Nanobody variants against a Pseudoalteromonas Fis family regulator

The target was a Fis family transcriptional regulator from Pseudoalteromonas, or possibly one domain of it. The site was almost entirely helical, with leucine and valine side chains set among charged and polar residues.

Target sequence: MTKTEKRLDKVIRVALTQACELAKEHVHEFSWLTHTADLKKLPQSLKVSCYCKELPITAEQTQLISSLIIKELSAKDLTINVKAISFLKE

Starting nanobody (VHH) sequence: EVQLLESGGGEVQPGGSLRLSCAASGFTLSDDFMSWYRQAPGKQREWVSVIFPTGFTFYAESVKGRFTISRDNAKNTLYLQMSSLRAEDTAVYYCVRYNSSKSEDLNARDYYWGQGTLVTVKP

Co-folded model of the target and the binder:
Amino acid sequence: MTKTEKRLDKVIRVALTQACELAKEHVHEFSWLTHTADLKKLPQSLKVSCYCKELPITAEQTQLISSLIIKELSAKDLTINVKAISFLKE
Amino acid sequence: EVQLLESGGGEVQPGGSLRLSCAASGFTLSDDFMSWYRQAPGKQREWVSVIFPTGFTFYAESVKGRFTISRDNAKNTLYLQMSSLRAEDTAVYYCVRYNSSKSEDLNARDYYWGQGTLVTVKP
């Protein structure tokens, strides 16, 4: 990875770690998340998978978790398509 | 300097209502997500409600349908309208600002807490 790509990889991890901690505070059913990204094809390549203790969760809970992810990424000048955020049973 | 000044707490009978206010200064309240937290004696702090810059609101299950978070952007003020109050709602209520940081450091989160306002629901 280039220096720029290493920095991008780090800021994605930082933002999503913060979003994960906030989601745990707000939604009991939320457990953890992972991401995949091709750093050369951002923002479209960024995908986030949220793992929940039980499914389904409510539309309100889905919206809250997605809003936290979007907010934390935006703070690092990164975007994500809401359709790239998935919810899975752990 | 960021300041959050809560008011509106007091004593109330079960089934009663109170409106909490949080006057914000040093930032534009609608640019951040704003929350109410509470802490009952001898218990850990508990999230109550949040309002996002978009205007979306979310509530803890224990208060849903009874509490309403709102804001008045012209007054830079956050509100929590509480109704159908119960003994278990007795707590110090805190206005909380969270501002996401541009820092790459994992520990660089900006939480700003007010001093709290006491709500007592008499048995």
């Amino acid at each position: 990875m280039t220096k720029t790509e290493k920095r991008l990889d780090k800021v994605i991890r930082v933002a999503l770690t913060q979003a994960c901690e906030l989601a745990k505070e707000h939604v009991h059913e939320f457990s953890w998340l992972t991401h995949t990204a091709d750093l050369k094809k951002l923002p479209q390549s960024l995908k986030v998978s949220c793992y929940c203790k039980e499914l389904p969760i409510t539309a309100e809970q889905t919206q809250l978790i997605s809003s936290l992810i979007i907010k934390e990424l935006s703070a690092k000048d990164l975007t994500i398509n809401v359709k790239a955020i998935s919810f899975l049973k752990e | 300097e960021v300041q959050l000044l809560e008011s509106g707490g007091g004593e109330v009978q079960p089934g009663g209502s109170l409106r909490l206010s949080c006057a914000a200064s040093g930032f534009t309240l609608s640019d951040d997500f704003m929350s109410w937290y509470r802490q009952a004696p001898g218990k850990q702090r508990e999230w109550v409600s949040v309002i996002f810059p978009t205007g979306f609101t979310f509530y803890a299950e224990s208060v849903k349908g009874r509490f309403t978070i709102s804001r008045d952007n012209a007054k830079n003020t956050l509100y929590l309208q509480m109704s159908s109050l119960r003994a278990e709602d007795t707590a110090v209520y805190y206005c909380v600002r969270y501002n996401s940081s541009k820092s790459e450091d994992l520990n660089a989160r900006d939480y700003y807490w007010g001093q709290g306002t006491l709500v007592t629901v008499k048995p």

All structures and binding outcomes described here were predicted by computer, and none was measured. Residues are numbered sequentially along each chain, not by an antibody scheme.

In the starting model, the binder's CDR2 lay against target Q63, L64, S67 and L68, and its CDR1 met L22 and K71. The framework reached target E25, H26 and E60, while CDR3 covered residues from R7 to L22 together with E72, K76 and D77. Each step made one swap in the binder and was compared with the best design so far.

1. E104L, in CDR3, sent computed binding sharply down. The glutamate had formed a salt bridge with target R7 and rested against V11. Leucine cannot pair with a charge, which may have mattered in this design, but the variant could not be placed reliably on the target, so its contacts were unknown. The starting design was retained.

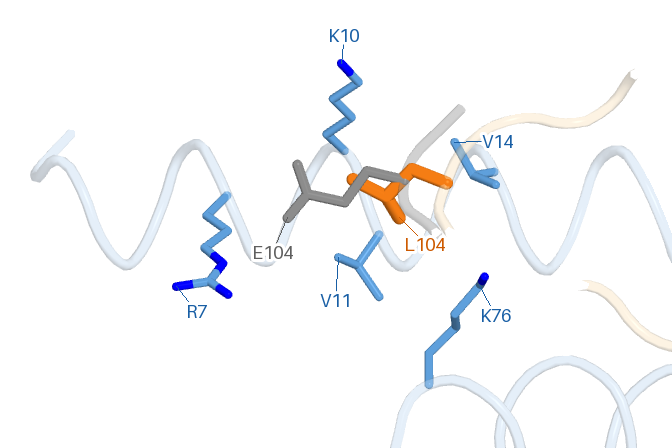
E104L is shown with the old side chain in gray, the new one in orange, and target R7, K10, V11, V14 and K76 in blue. Here and below, any dashes link polar atoms that lie close in one sampled model; a bond that most other predictions lack is treated as absent in the text.

2. K102I, also in CDR3, ranked lower than the start. The lysine had been paired with D77 in a target loop. Isoleucine removed the charge and added a branch next to the backbone, and without a dependable model of the complex, neither effect could be singled out.

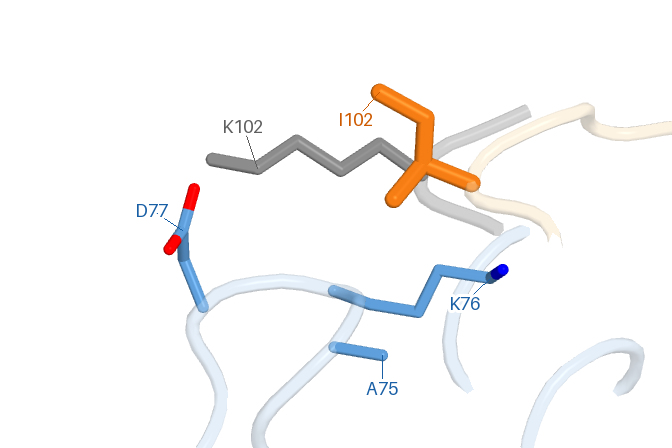
K102I is shown beside target A75, K76 and D77.

3. Y98V gave a much poorer predicted binder. This CDR3 tyrosine had lain against target L22 and E72 and hydrogen-bonded to the latter. Valine is much shorter and has no hydroxyl, so it probably could not span those residues, although no trustworthy pose was available to confirm this.

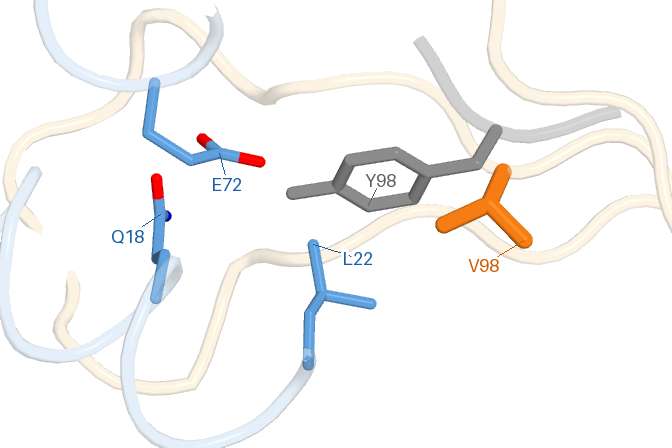
Y98V is shown with target Q18, L22 and E72.

4. With K102G, predicted affinity decreased. Glycine removed the side chain that had reached target D77 and may also have made CDR3 more flexible. The variant's placement was uncertain, which left the cause open.

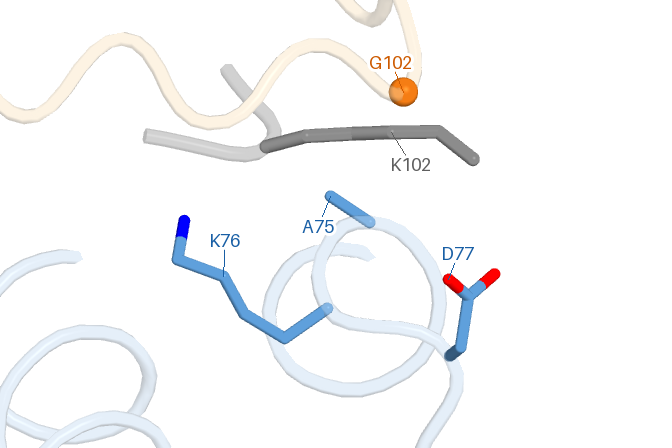
The K102G variant is laid onto the earlier design's pose, near target A75, K76 and D77.

5. S100D, in CDR3, left computed binding about the same. The serine had hydrogen-bonded to target E72. Aspartate instead formed a salt bridge with target K71 and touched A75, and binder Y37 gained packing against target E25. However, the new negative charge sat close to that of E72, so attraction and repulsion may have roughly cancelled. The swap was not kept.

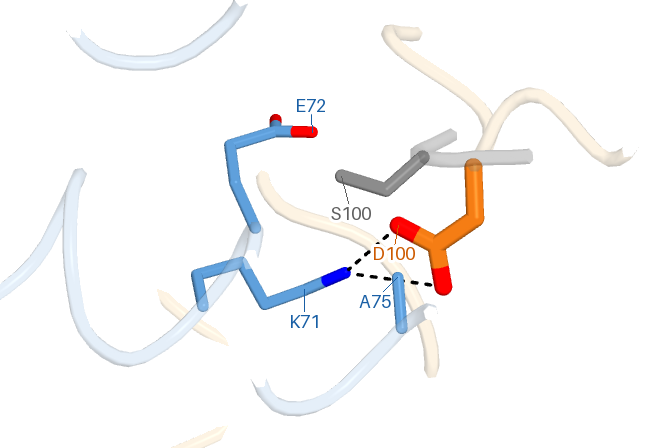
S100D is shown with target K71, E72 and A75.

6. E104D ranked about level with the start. The shorter acid kept the salt bridge to target R7 and added one to K10, while its packing moved from V11 to K10. Either acid thus appeared to suit this basic patch, and the starting design remained the best so far.

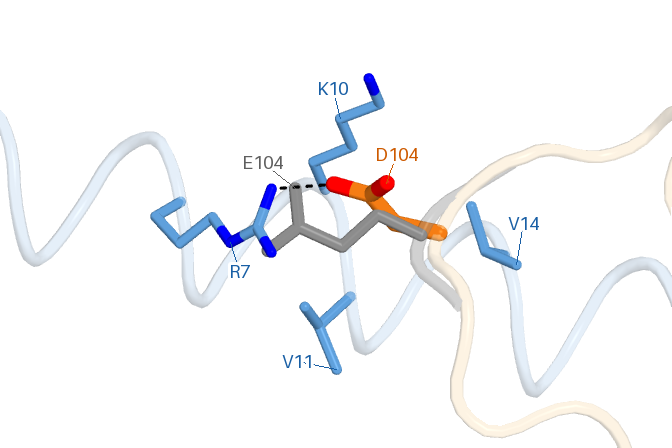
E104D is shown with target R7, K10, V11 and V14.

7. Y98R was predicted to weaken binding greatly. In principle arginine could have paired with target E72, but the prediction did not settle on a reliable complex. Together with the valine result, this suggested that the position needed the tyrosine's combination of a flat ring against target L22 and a polar tip at E72.

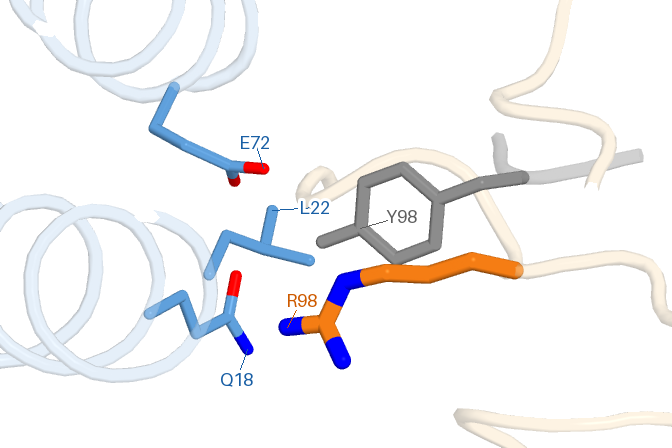
Y98R is shown beside target Q18, L22 and E72.

8. F58R, in CDR2, was a poorer predicted binder. The phenylalanine had covered target Q63 and L64. A flexible, charged side chain was probably an inadequate substitute for a ring lying on leucine, though the arginine's own contacts could not be established.

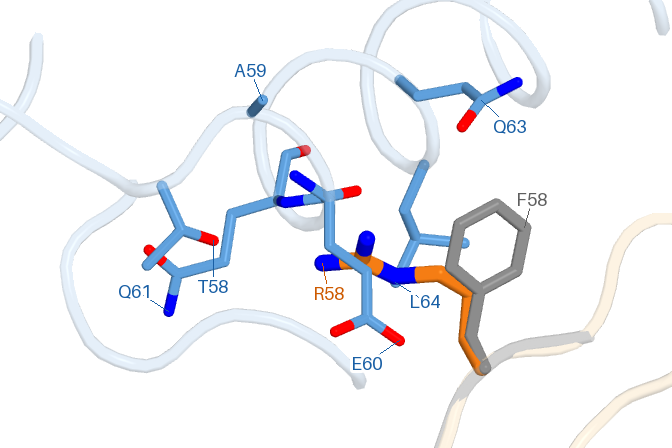
The F58R variant is laid onto the earlier design's pose, near target residues including E60, Q63 and L64.

9. F33L, in CDR1, sent computed binding sharply up. Phenylalanine had contacted target L22 and K71. Leucine kept the K71 contact in this model, and binder P53 now also rested on that lysine. The smaller hydrophobic residue may have let the neighbouring CDR2 settle closer, although so modest a change in contacts did not fully explain so large a gain. The F33L variant became the best design so far.

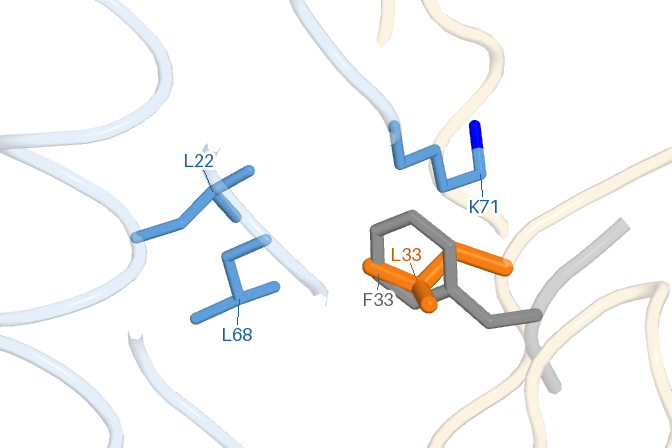
F33L is shown with target L22, L68 and K71.

10. F58L, made on the F33L design, ranked far lower. In that design the ring had extended across target E60, Q63 and L64, whereas the leucine variant yielded no credible bound arrangement. Since both arginine and leucine fell short here, the breadth of the ring seemed to matter as well as its hydrophobicity.

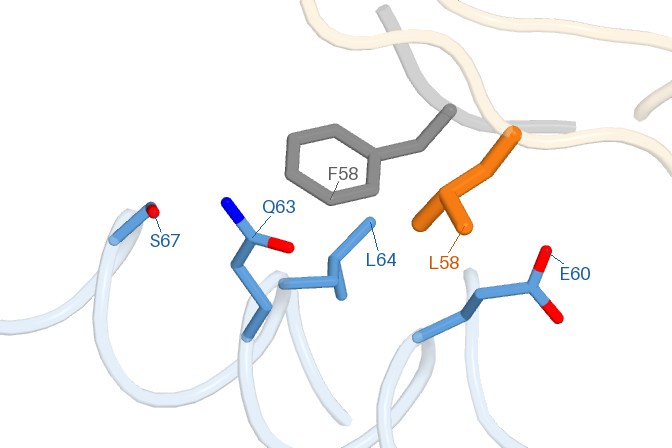
F58L is shown with target E60, Q63, L64 and S67.

11. K102G, this time in the presence of L33, decreased predicted affinity. Here the lysine only grazed target A75 and K76, as did the glycine, so the contacts did not explain the loss. An effect on loop shape or overall charge would fit all the swaps tried at this position better than the D77 salt bridge alone.

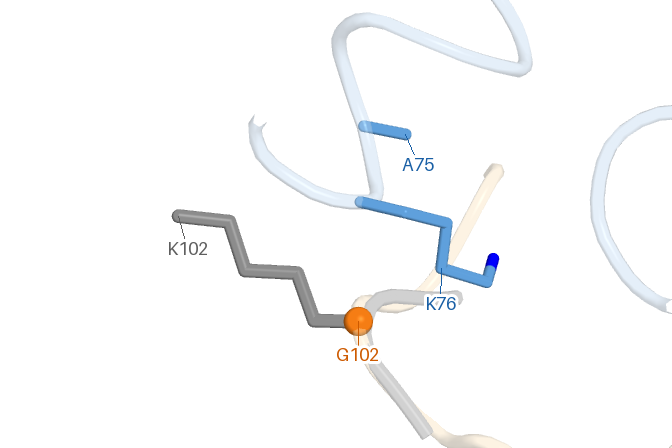
K102G is shown beside target A75 and K76.

12. S101T, in CDR3, made no appreciable difference to predicted affinity. Serine and threonine each made a backbone hydrogen bond with target K76, an interaction that an extra methyl group would not be expected to disturb. Binder V50 gained contact with target H26 without evident benefit, and the serine was retained.

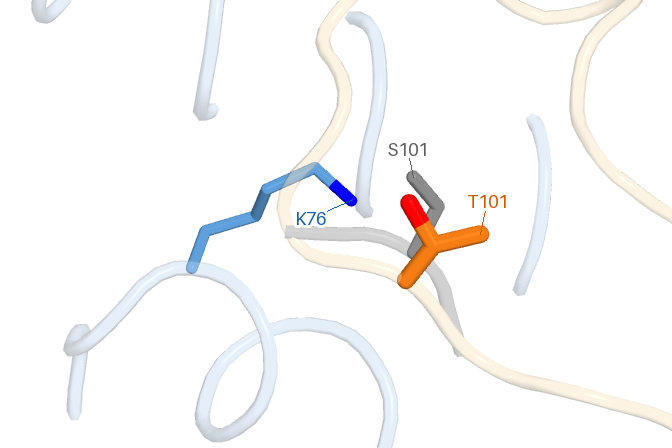
S101T is shown next to target K76.

13. F52T, in CDR2, was predicted to weaken binding severely. The ring had lain along a target helix, against L64, S67, L68 and K71, while threonine scarcely reached L64. Elsewhere, binder L33 moved from target K71 to L68, and binder K64 lost its salt bridge with target E60. New contacts from binder V50 to target H26 and from binder F56 to target Q63 apparently could not replace the central packing.

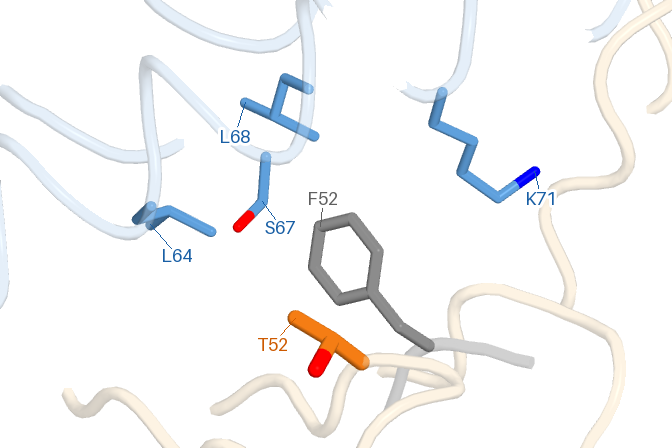
F52T is shown with target L64, S67, L68 and K71.

14. F52I ranked lower than the best design so far. Isoleucine only brushed target L64 and S67, and binder V50 again met target H26. The penalty was smaller than with threonine, which suggested that hydrophobic character helped but that a short, branched side chain could not fill the space of the ring.

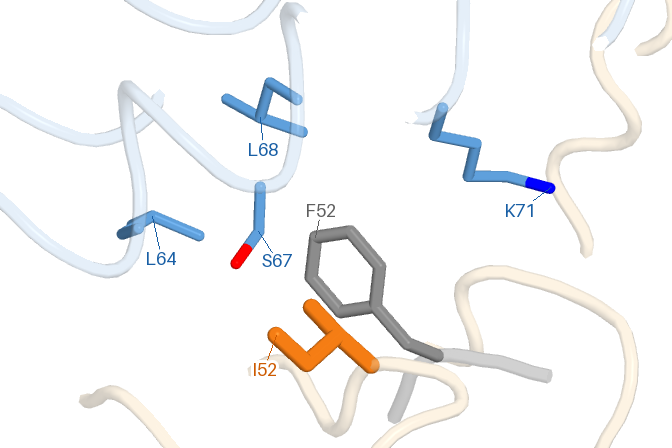
F52I is shown beside target L64, S67, L68 and K71.

15. With F52Y, computed binding went down steeply. Tyrosine stayed against target L64 and L68 and hydrogen-bonded to H26, but gave up S67 and K71. Binder P53, F58 and K64 lost their respective contacts with target K71, Q63 and E60, while binder W47, V50 and F56 gained packing on target E25, H26 and Q63. Accommodating the hydroxyl seemed to shift the interface at a cost greater than the new hydrogen bond repaid.

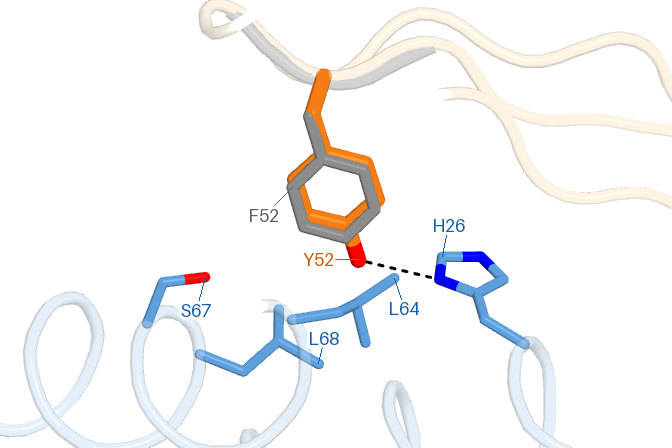
F52Y is shown with the old binder laid onto the new pose, near target H26, L64, S67 and L68.

16. Y98H produced a poorer predicted binder. Histidine preserved the packing on target L22 but lost both the packing and the hydrogen bond at E72, while binder V50 picked up target H26. In line with the valine and arginine results, a smaller ring appeared to do only part of the tyrosine's job. F33L remained the only swap carried forward.

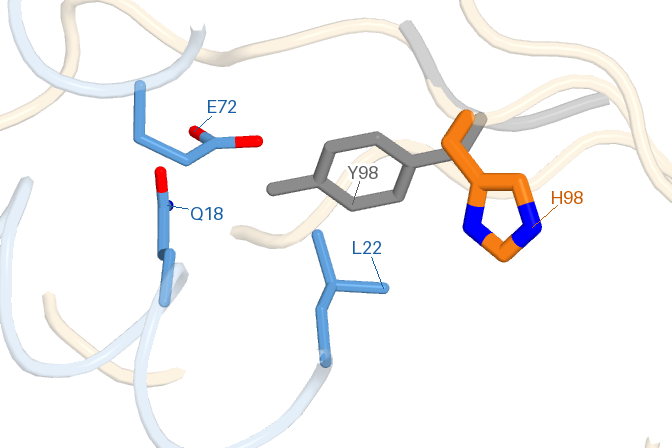
Y98H is shown with target Q18, L22 and E72.

17. D110R, in CDR3, increased predicted affinity. The aspartate had made no consistent contact with the target, whereas arginine lay against Q18. That glutamine also gained a hydrogen bond from binder Y98 and packing from binder L106. Closer engagement of Q18 probably outweighed the drawbacks: the arginine sat near the like charge of target K76, binder W47 lost its hydrogen bond to target H26, and binder E104 lost packing on target R7. F33L+D110R became the best design so far.

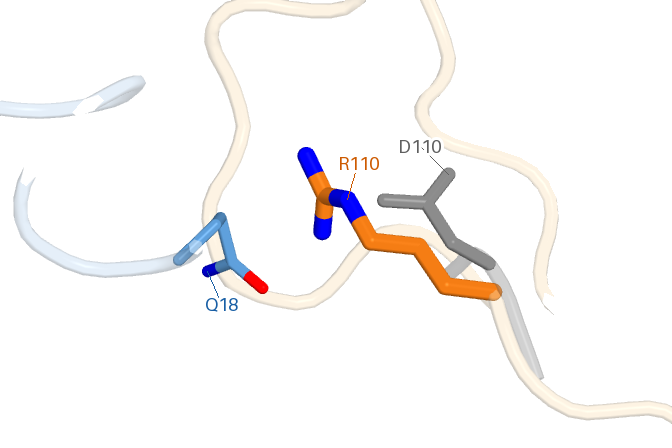
D110R is shown next to target Q18.

18. P53D, in CDR2, ranked about the same as F33L+D110R. Proline's packing on target K71 gave way to a salt bridge, while binder S100 went from hydrogen-bonding with that lysine to simply resting against it. One way of holding K71 seemed to have been traded for another of similar value, and the proline stayed.

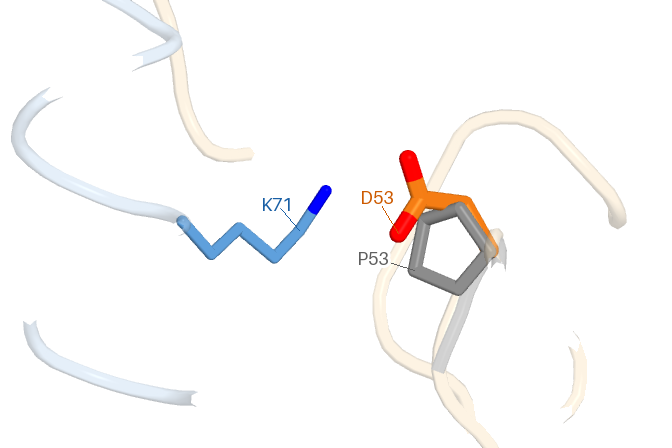
P53D is shown next to target K71.

19. E104L, made on F33L+D110R, was predicted to strengthen binding. The glutamate had formed salt bridges with target R7 and K10 and touched V11. Leucine instead nestled among target K10, V11, V14 and K76, where valines and the hydrocarbon stems of lysines can offer a nonpolar surface. Binder K102 also gained a hydrogen bond to the backbone of target A75. The same swap had ranked far lower in step 1, so F33L, D110R or both may have secured the binder enough for packing to replace charge pairing. The swap was kept.

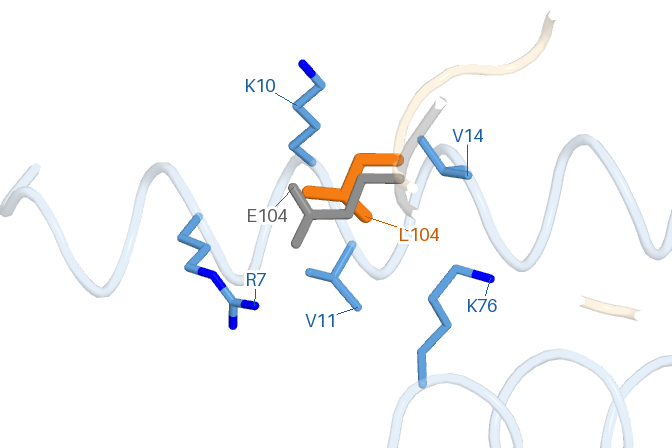
E104L is shown with target R7, K10, V11, V14 and K76.

The best design overall was F33L+E104L+D110R, which ranked far higher than the start and had a confidently predicted interface.

Final sequence: EVQLLESGGGEVQPGGSLRLSCAASGFTLSDDLMSWYRQAPGKQREWVSVIFPTGFTFYAESVKGRFTISRDNAKNTLYLQMSSLRAEDTAVYYCVRYNSSKSLDLNARRYYWGQGTLVTVKP

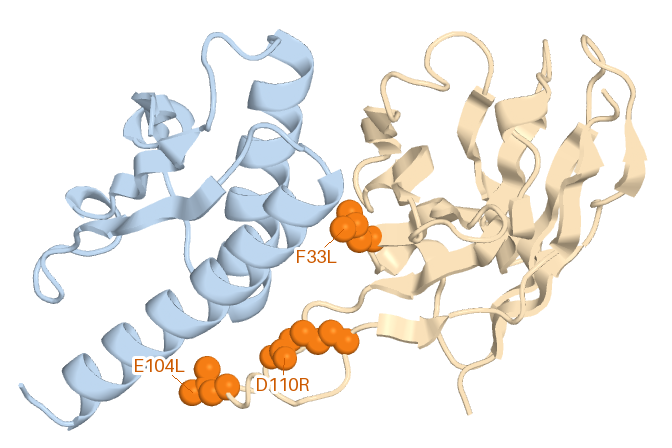
The whole final complex is shown with the target in pale blue, the binder in pale orange, and the side chains changed by F33L+E104L+D110R as orange spheres.

Against this target, the predictions favored an interface carried by aromatic residues at binder positions 52, 58 and 98. Phenylalanine was preferred at 52, against target L64, S67, L68 and K71, and at 58, over target Q63 and L64. Tyrosine was preferred at 98, where it covered target L22 and hydrogen-bonded to Q18 and E72. Around this core, the models favored leucine over phenylalanine at 33, arginine at 110 against target Q18, and lysine at 102 near target A75 and D77. Leucine at 104, facing target V11 and V14, was favored only in the design that already carried L33 and R110, while the starting design did better with an acid there.

Binder positions 53, 100 and 101 tolerated the swaps tried, but new salt bridges at 53 and 100 brought no predicted gain. Framework residues Y37, W47 and K64 met target E25, H26 and E60, and CDR3 L106 met target V14 and T17, though none of them was varied. The predictions argued against shrinking the core aromatics, putting arginine at 58 or 98, adding a hydroxyl at 52, or replacing lysine 102 with glycine or isoleucine. Overall, they favored side chains that fitted closely against the target's helices over additional charge pairs.